# Nanobody variants against a bacterial 2-C-methyl-D-erythritol 4-phosphate cytidylyltransferase

Target enzyme: MGRSTKKQFLSIGSKPILAYTLDVFDSINRVDRIILVIPRGWKRYCQKEIIEKYRYRKEIEIISGGARRQDSVACGLALVSSDYEIVIIHDGVRPFVTRRMVIESIARARKFGACVVAVPVSDTVKMVNSRGVIERTLPRECLWRVQTPQTFRFSLIKKAYAKALKDKFYGTDDAQLVERMNKPVKVISGDYRNIKITTKEDLILAETLLSGVAER

Starting nanobody: QVQLVESGGGLVQAGGSLRLSCAASGRNVSFLLLGWFRQAPGKERDIVAAIFLIGDTTYYADSVKGRFTISRDNAKNTVYLQMNSLKPEDTAVYYCNANYVYDGDSDFLDSWGQGTQVTVSS

Here is the predicted structure of the unmutated complex.
Amino acid sequence: MGRSTKKQFLSIGSKPILAYTLDVFDSINRVDRIILVIPRGWKRYCQKEIIEKYRYRKEIEIISGGARRQDSVACGLALVSSDYEIVIIHDGVRPFVTRRMVIESIARARKFGACVVAVPVSDTVKMVNSRGVIERTLPRECLWRVQTPQTFRFSLIKKAYAKALKDKFYGTDDAQLVERMNKPVKVISGDYRNIKITTKEDLILAETLLSGVAER
Amino acid sequence: QVQLVESGGGLVQAGGSLRLSCAASGRNVSFLLLGWFRQAPGKERDIVAAIFLIGDTTYYADSVKGRFTISRDNAKNTVYLQMNSLKPEDTAVYYCNANYVYDGDSDFLDSWGQGTQVTVSS
Repeated sequence: MGRSTKKQFLSIGSKPILAYTLDVFDSINRVDRIILVIPRGWKRYCQKEIIEKYRYRKEIEIISGGARRQDSVACGLALVSSDYEIVIIHDGVRPFVTRRMVIESIARARKFGACVVAVPVSDTVKMVNSRGVIERTLPRECLWRVQTPQTFRFSLIKKAYAKALKDKFYGTDDAQLVERMNKPVKVISGDYRNIKITTKEDLILAETLLSGVAER
Repeated sequence: QVQLVESGGGLVQAGGSLRLSCAASGRNVSFLLLGWFRQAPGKERDIVAAIFLIGDTTYYADSVKGRFTISRDNAKNTVYLQMNSLKPEDTAVYYCNANYVYDGDSDFLDSWGQGTQVTVSS
């Protein structure tokens, strides 16, 4: 993965990707506070061109992140007071998250401690060796593609991040940090439209999804 | 990776002007965002101006609006920051930043220059 990119500030339709993502979380009564972790140097832009311009109702705190995604999440977690029970970790570049995903995630994390939004793998998945040769086909019916939100009891995710820091471990997502403590993580059905916008092709798809071409 | 090299910094008296240049090295790239940031001693790095090539818009921080102009020369892969009516508060290291993608590639990439010092004396 390259260095942190500013993809969330790129526009689709009429406004920045991040603004669409914030619309969803701002609309949910059960979300009390938003901590927005932004690449260094972008705080004033974000405050002026996103927060003030789109006039969100909820308390939004903007902070600068770290070198990696896990470091940026750690920065945000450090600001969470013990008064909060549930933490939702979400990619700012997933603007098509639904209210159902968030609301269900809160309920499941309260009940089970941790959950992630995911979709079943649709393509056959192969394990390939360093020489580019297929070693085996994985059992697709047991495989899921993980998305965000990833939602946790605060006490649990705080311990997971502390352990990862002590062990100098970097995971591929937040759930992995909980898994390494031998704690269960539940799966919630996501949506194939809940894409992470990371490529030029994703921008084109996002424009189509936003226009509602499939809903005439 | 795209390399960015800033030039044009230096010492100037208040009220003066400087023009910063940022040369982008690299072929077969499409730029998505080109920007200038600055960092004064003891302060966080902060955006000064940016060109969003998608949507063809520009942004200026309130502290520089009307005094600074960002522009681009596509033929030379160079981005400029014209700084007029300079104030001592503009003293900082100025950094160039680009977001881009290589032709035929899908992943967005990010590059920073090494910075150029601007010092505005009273």

Residues are numbered sequentially along each chain, without an antibody numbering scheme. All structures and outcomes here are computed, and none has been measured.

The site spans the target's basic N-terminal segment, a helix bearing W42 and Y45, and a loop leading into a helix around K200. In the starting model, the binder's framework, CDR1 and CDR2 gather around W42, while CDR3 reaches the other two regions. All mutations are in the binder. Each variant is built on and compared with the baseline, the best design up to that point, and its mutations are discarded unless it becomes the new baseline.

## The W42 helix and its surroundings

The F52L variant, set against the baseline, is a weaker predicted binder. F52 in CDR2 rests against the target's W42 and Y45, whereas with leucine the complex cannot be placed reliably. The smaller side chain may cover these rings less well, but the uncertain model leaves this unconfirmed.

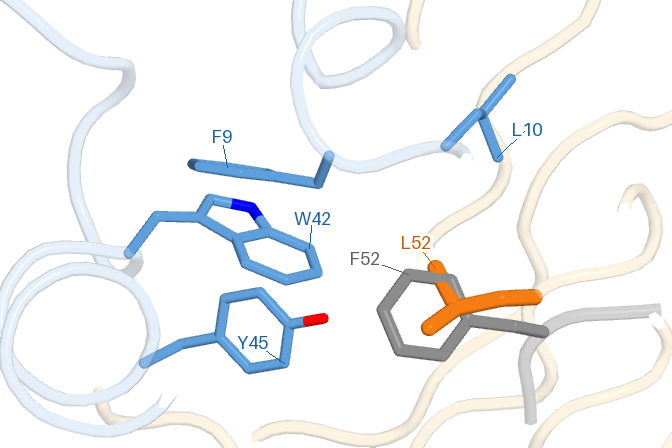
F52L near target F9, L10, W42 and Y45, with the old side chain in gray, the new one in orange and target residues in blue. The close-ups each come from a single predicted structure, whose polar contacts are dashed; some don't hold up in repeat predictions, and the text doesn't count them.

L33I+D107E brings predicted binding sharply up and becomes the baseline. In CDR1, residue 33 moves from the target's W42 to L10, which binder L32 now also contacts. In CDR3, D107 only grazes target T198 and T199, while the longer glutamate forms a salt bridge with target R3. Binder R45 loses a backbone hydrogen bond to target G41. Both the hydrophobic contact and the charge pair are plausible gains, and their contributions cannot be separated.

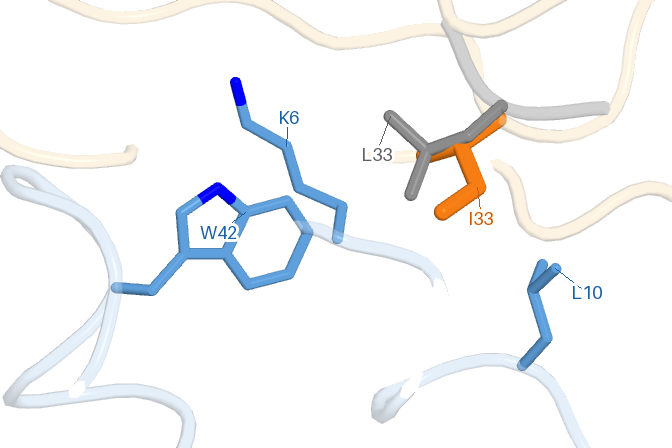
L33I with target K6, L10 and W42.

## CDR3 between the N-terminal segment and K200

Under S106I, the interface is expected to weaken. S106 lies against the target's T199, hydrogen-bonds to E201 and pairs its backbone with that of K200. Isoleucine retains only the T199 contact, suggesting that this position suits a small polar residue.

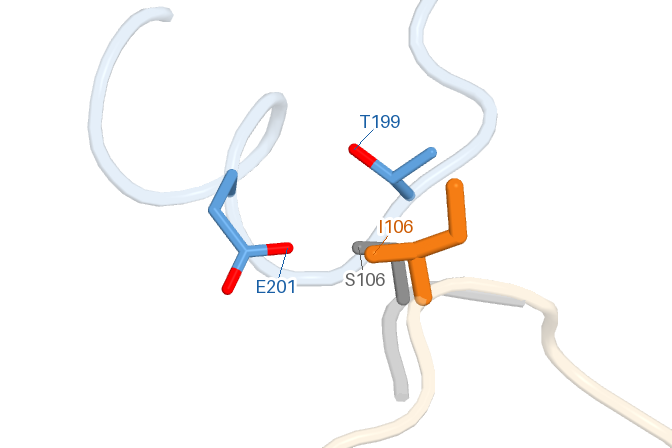
S106I with target T199 and E201.

The D105E+D110N variant is also a weaker binder in the model. D105 has a backbone hydrogen bond with target K200, which E105 scarcely reaches. N110 hydrogen-bonds to target K6 but lacks the aspartate's salt bridge to it, along with the contacts to G2 and S4. Either mutation could be responsible. Binder R45 also approaches the like-charged target R40.

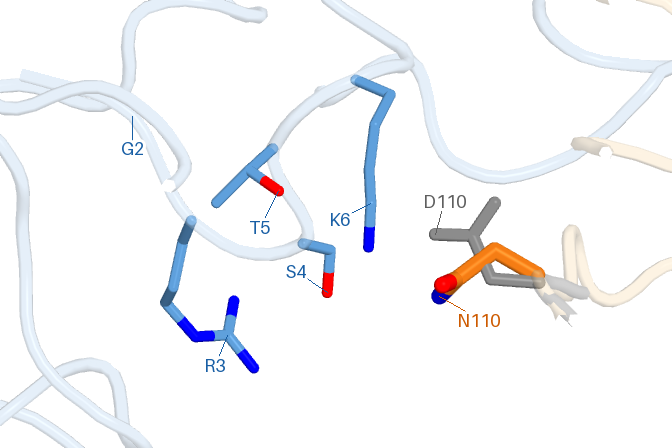
D110N beside the target segment from G2 to K6.

E107W sends computed binding down. Tryptophan lies against the target's R3, T198 and T199 but gives up the salt bridge with R3, and binder R45 again nears target R40. The added surface apparently does not compensate for the lost charge.

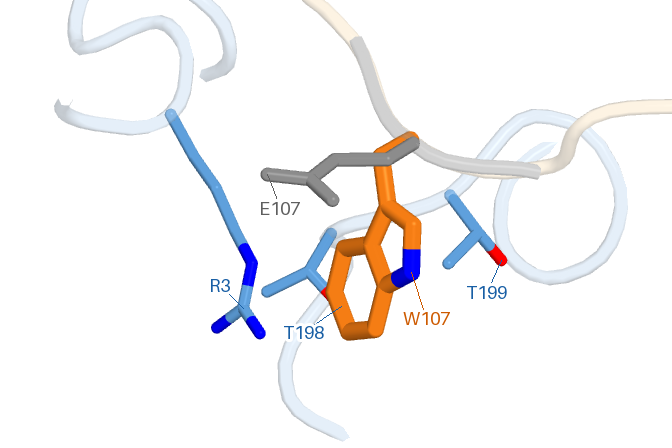
E107W with target R3, T198 and T199.

Under D110Y, the modelled interface becomes much weaker. Tyrosine keeps contact with target S4 but loses both the K6 salt bridge and the backbone hydrogen bond to G2. Binder F108 also leaves target L10. Like asparagine, tyrosine is uncharged, and its bulk may additionally disturb the loop.

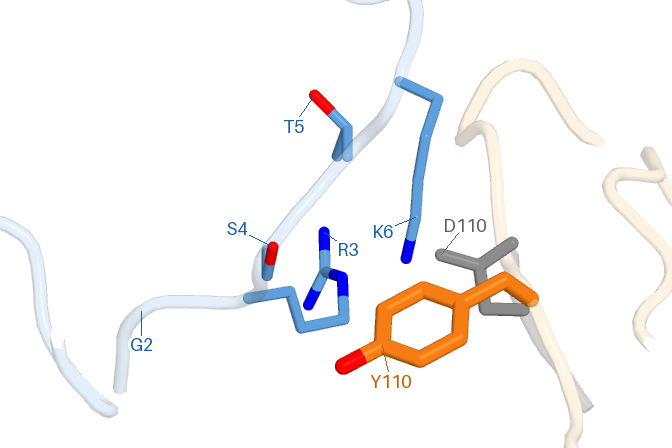
D110Y beside the target segment from G2 to K6.

The N99D variant is a stronger predicted binder and is carried forward as the baseline. N99 hydrogen-bonds to the target's S4. Aspartate instead settles against T5 and K6, forming a salt bridge with the lysine and a hydrogen bond to its backbone. Binder N97 gains a hydrogen bond to K6 as well. Adding negative charge with almost no change in size appears to suit this basic segment.

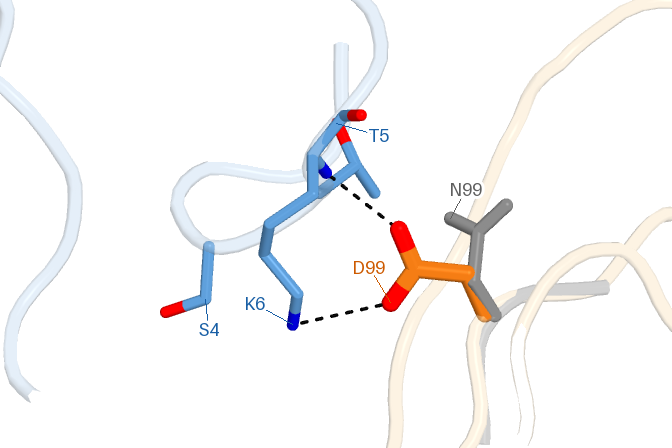
N99D with target S4, T5 and K6.

N97P takes predicted binding far down. The hydrogen bond to target K6 disappears, proline makes no persistent contact, and the binder shifts on the target. Binder I47 loses target Y45, and binder S106 loses target T199 and E201. Such distant effects suggest that proline, which restricts the backbone and lacks an amide hydrogen, distorts the base of CDR3.

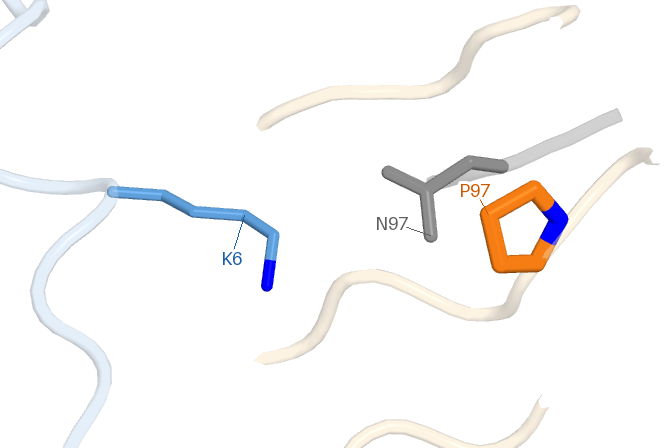
N97P with target K6.

Under V101G+E107W, the interface is expected to become weaker. In the current baseline, V101 only brushes target K200, and E107 brushes M1 and G2 with no salt bridge to R3. Neither replacement holds a contact. Binder S106 loses target T199 and E201, and F108 loses L203, despite new contacts from binder L32 and I54. Tryptophan was already unfavorable alone, so the effect of the glycine is unresolved.

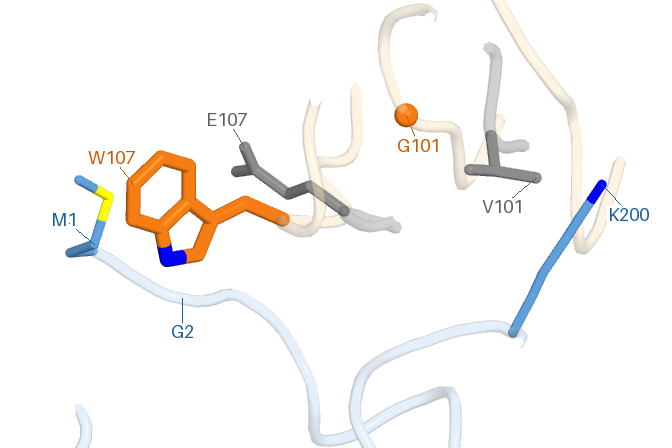
V101G+E107W with target M1, G2 and K200.

The N97Q variant is a roughly equivalent binder by prediction, and N97 stays. Glutamine gives up the hydrogen bond and sits at the fringe of target K6 and W42. That bond therefore seems dispensable, which supports a backbone explanation for the proline result.

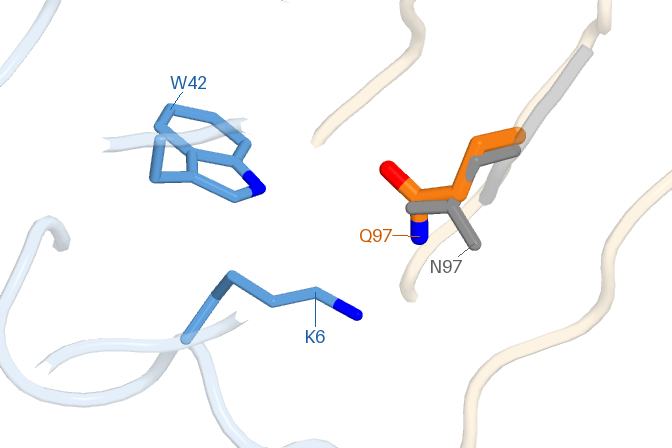
N97Q with target K6 and W42.

D110L moves computed binding down. Leucine still meets target S4 but loses T5 and the K6 salt bridge, while binder F52 loses target F9. Every replacement tried at 110 removes the charge and occurs in a less favored variant. The salt bridge thus appears valuable even when binder D99 also engages K6.

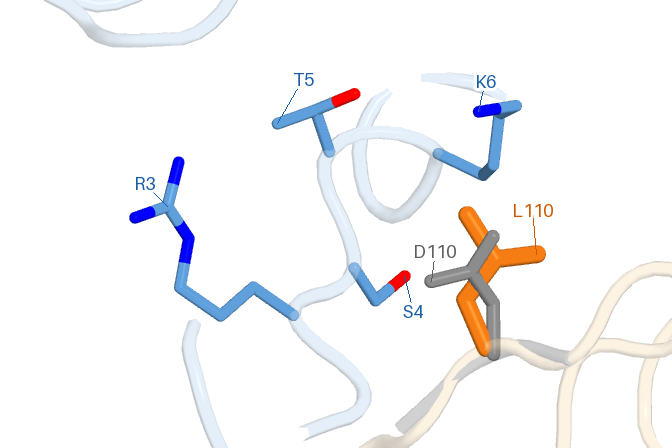
D110L with target R3, S4, T5 and K6.

Under D105A, the modelled interface is neither stronger nor weaker, and the baseline is unchanged. Both side chains are marginal to target K200, so this carboxylate seems to contribute little. That makes D110N the likelier cause of the earlier D105E+D110N result, although glutamate at 105 is untested alone.

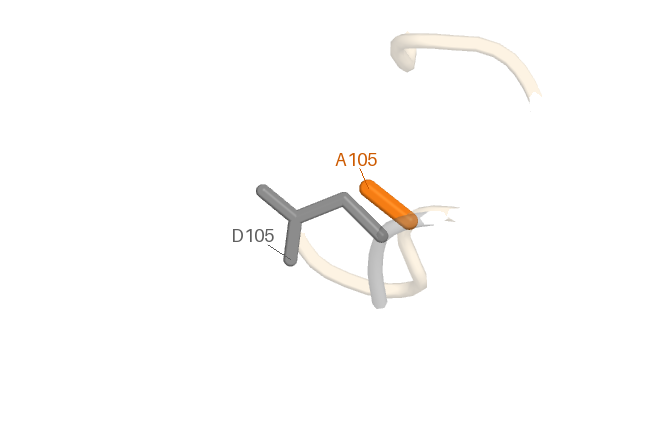
D105A, with no target residue close enough to be drawn.

The S106Y+L109F variant is a much weaker predicted binder. Tyrosine, like isoleucine, keeps target T199 but loses the hydrogen bond to E201. Residue 109 goes from skimming target T5 to skimming G2, R3 and S4. New polar contacts from binder D99, E107 and F108 to the N-terminal segment do not offset the change. The result fits a preference for serine at 106, though F109 may share the cost.

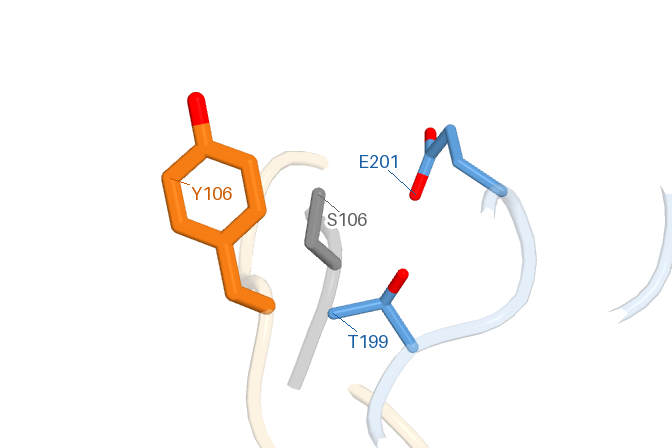
S106Y with target T199 and E201.

## CDR1 and CDR2 around L10

L32F brings predicted binding down. L32 in CDR1 sits against the target's L10, whereas phenylalanine leaves it and makes only a glancing contact with K200. Binder E107 regains its salt bridge with target R3, yet the net effect is a loss. Shape probably matters here as well as hydrophobicity.

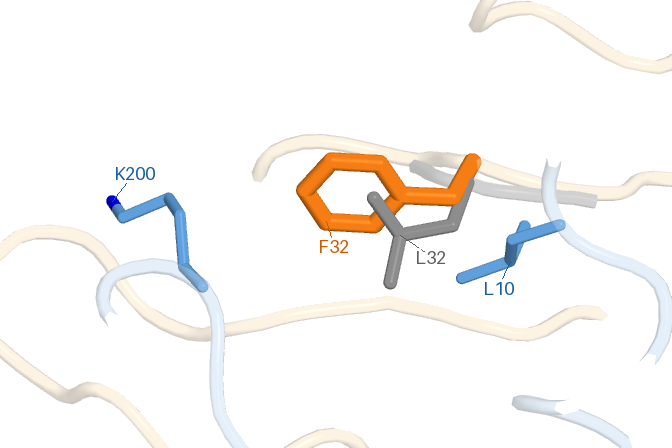
L32F with target L10 and K200.

Under I54Y+Y59I, the interface is expected to become far weaker. In CDR2, I54 sits at the edge of target L10, S11 and L203, and tyrosine makes fuller contact with L203. Residue 59 trades target E49 for W42 while keeping Y45. Meanwhile, binder I33 loses W42, and binder I47 and F52 lose Y45, although F52 gains L10. Disruption around the two target rings is a likely cause, but neither mutation is isolated.

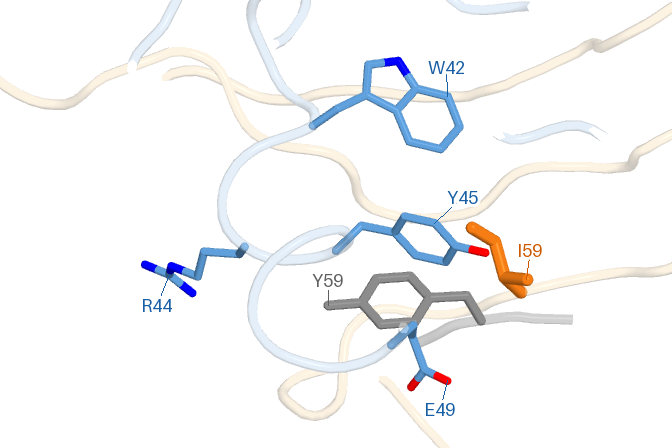
Y59I with target W42, R44, Y45 and E49.

The L32G+G104N variant is a weaker binder in the model. Glycine leaves target L10 almost untouched, and residue 104 loses its slight contact with K200. CDR3 gains polar contacts with target R3 and S4, but binder D99 loses its K6 salt bridge and F108 loses T198. As with L32F, reduced contact with L10 may contribute, though N104 could also unsettle the loop.

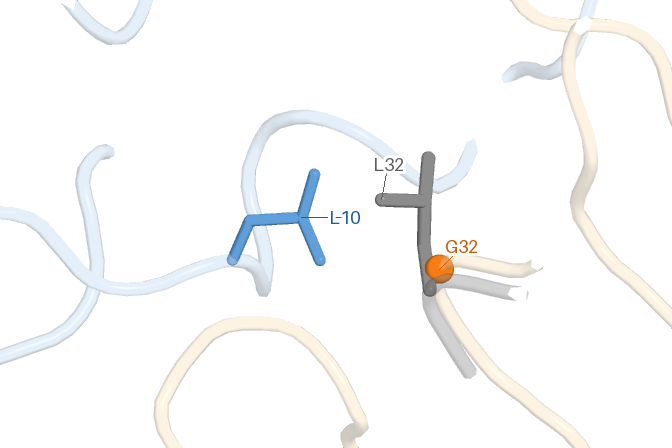
L32G with target L10.

I54R moves predicted binding up and becomes the baseline. Where isoleucine only skirts the surface, arginine lies along target L10 and L203, hydrogen-bonds to the S11 backbone and forms a salt bridge with E207. Binder F52 loses target F9. Arginine's aliphatic stem and charged tip appear well matched to a hydrophobic patch with an acidic rim.

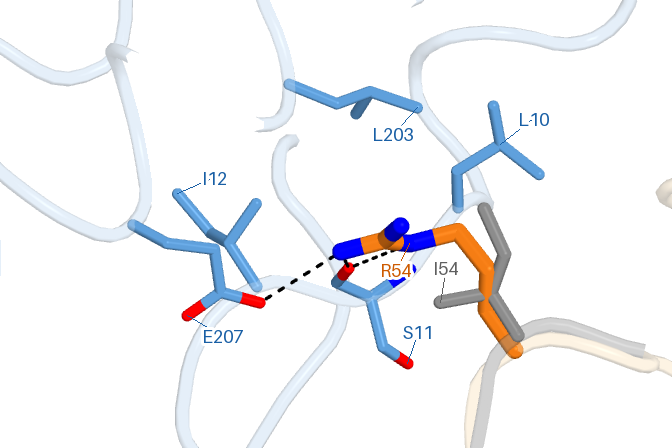
I54R with target L10, S11, I12, L203 and E207.

## The resulting design and the target's preferences

The best design carries L33I+I54R+N99D+D107E. Its predicted binding is far better than that of the starting nanobody, and its interface is modelled with confidence.

Final nanobody: QVQLVESGGGLVQAGGSLRLSCAASGRNVSFLILGWFRQAPGKERDIVAAIFLRGDTTYYADSVKGRFTISRDNAKNTVYLQMNSLKPEDTAVYYCNADYVYDGDSEFLDSWGQGTQVTVSS

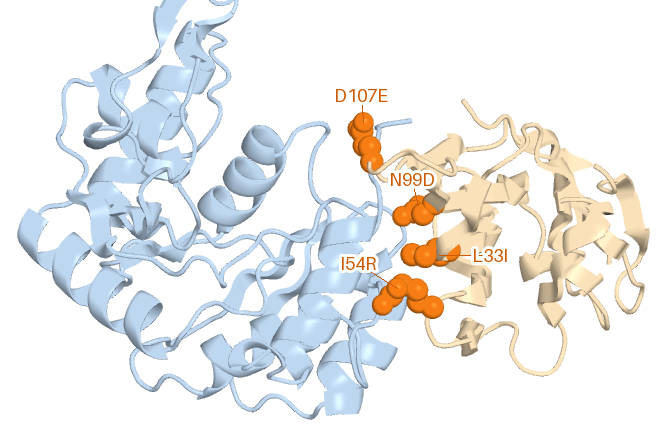
The whole final complex, with the target in pale blue, the binder in pale orange and side chains that differ from the start as orange spheres.

The predictions favor acidic binder residues along the target's N-terminal segment, above all aspartates at 99 and 110 facing K6. Glutamate at 107 is preferred to tryptophan, although its salt bridge with R3 comes and goes between models. Beside target T199 and E201, binder position 106 favors a small hydrogen-bonding serine. Binder F108 spans the N-terminal segment and the K200 region, but is never varied.

Around target L10, the models favor aliphatic L32 and I33 on the binder, with a long, basic R54 reaching E207. Target W42 and Y45 are covered by the binder's aromatic F52, supported by F37, I47 and Y59. Untested framework salt bridges join binder D46 and D62 to target R44 and K48, respectively.

The predictions argue against removing the charge at binder position 110, placing bulky residues at 106, shrinking F52 to leucine, replacing L32 with phenylalanine or introducing proline at 97. Glutamine at 97 and alanine at 105 are tolerated, with no expected gain.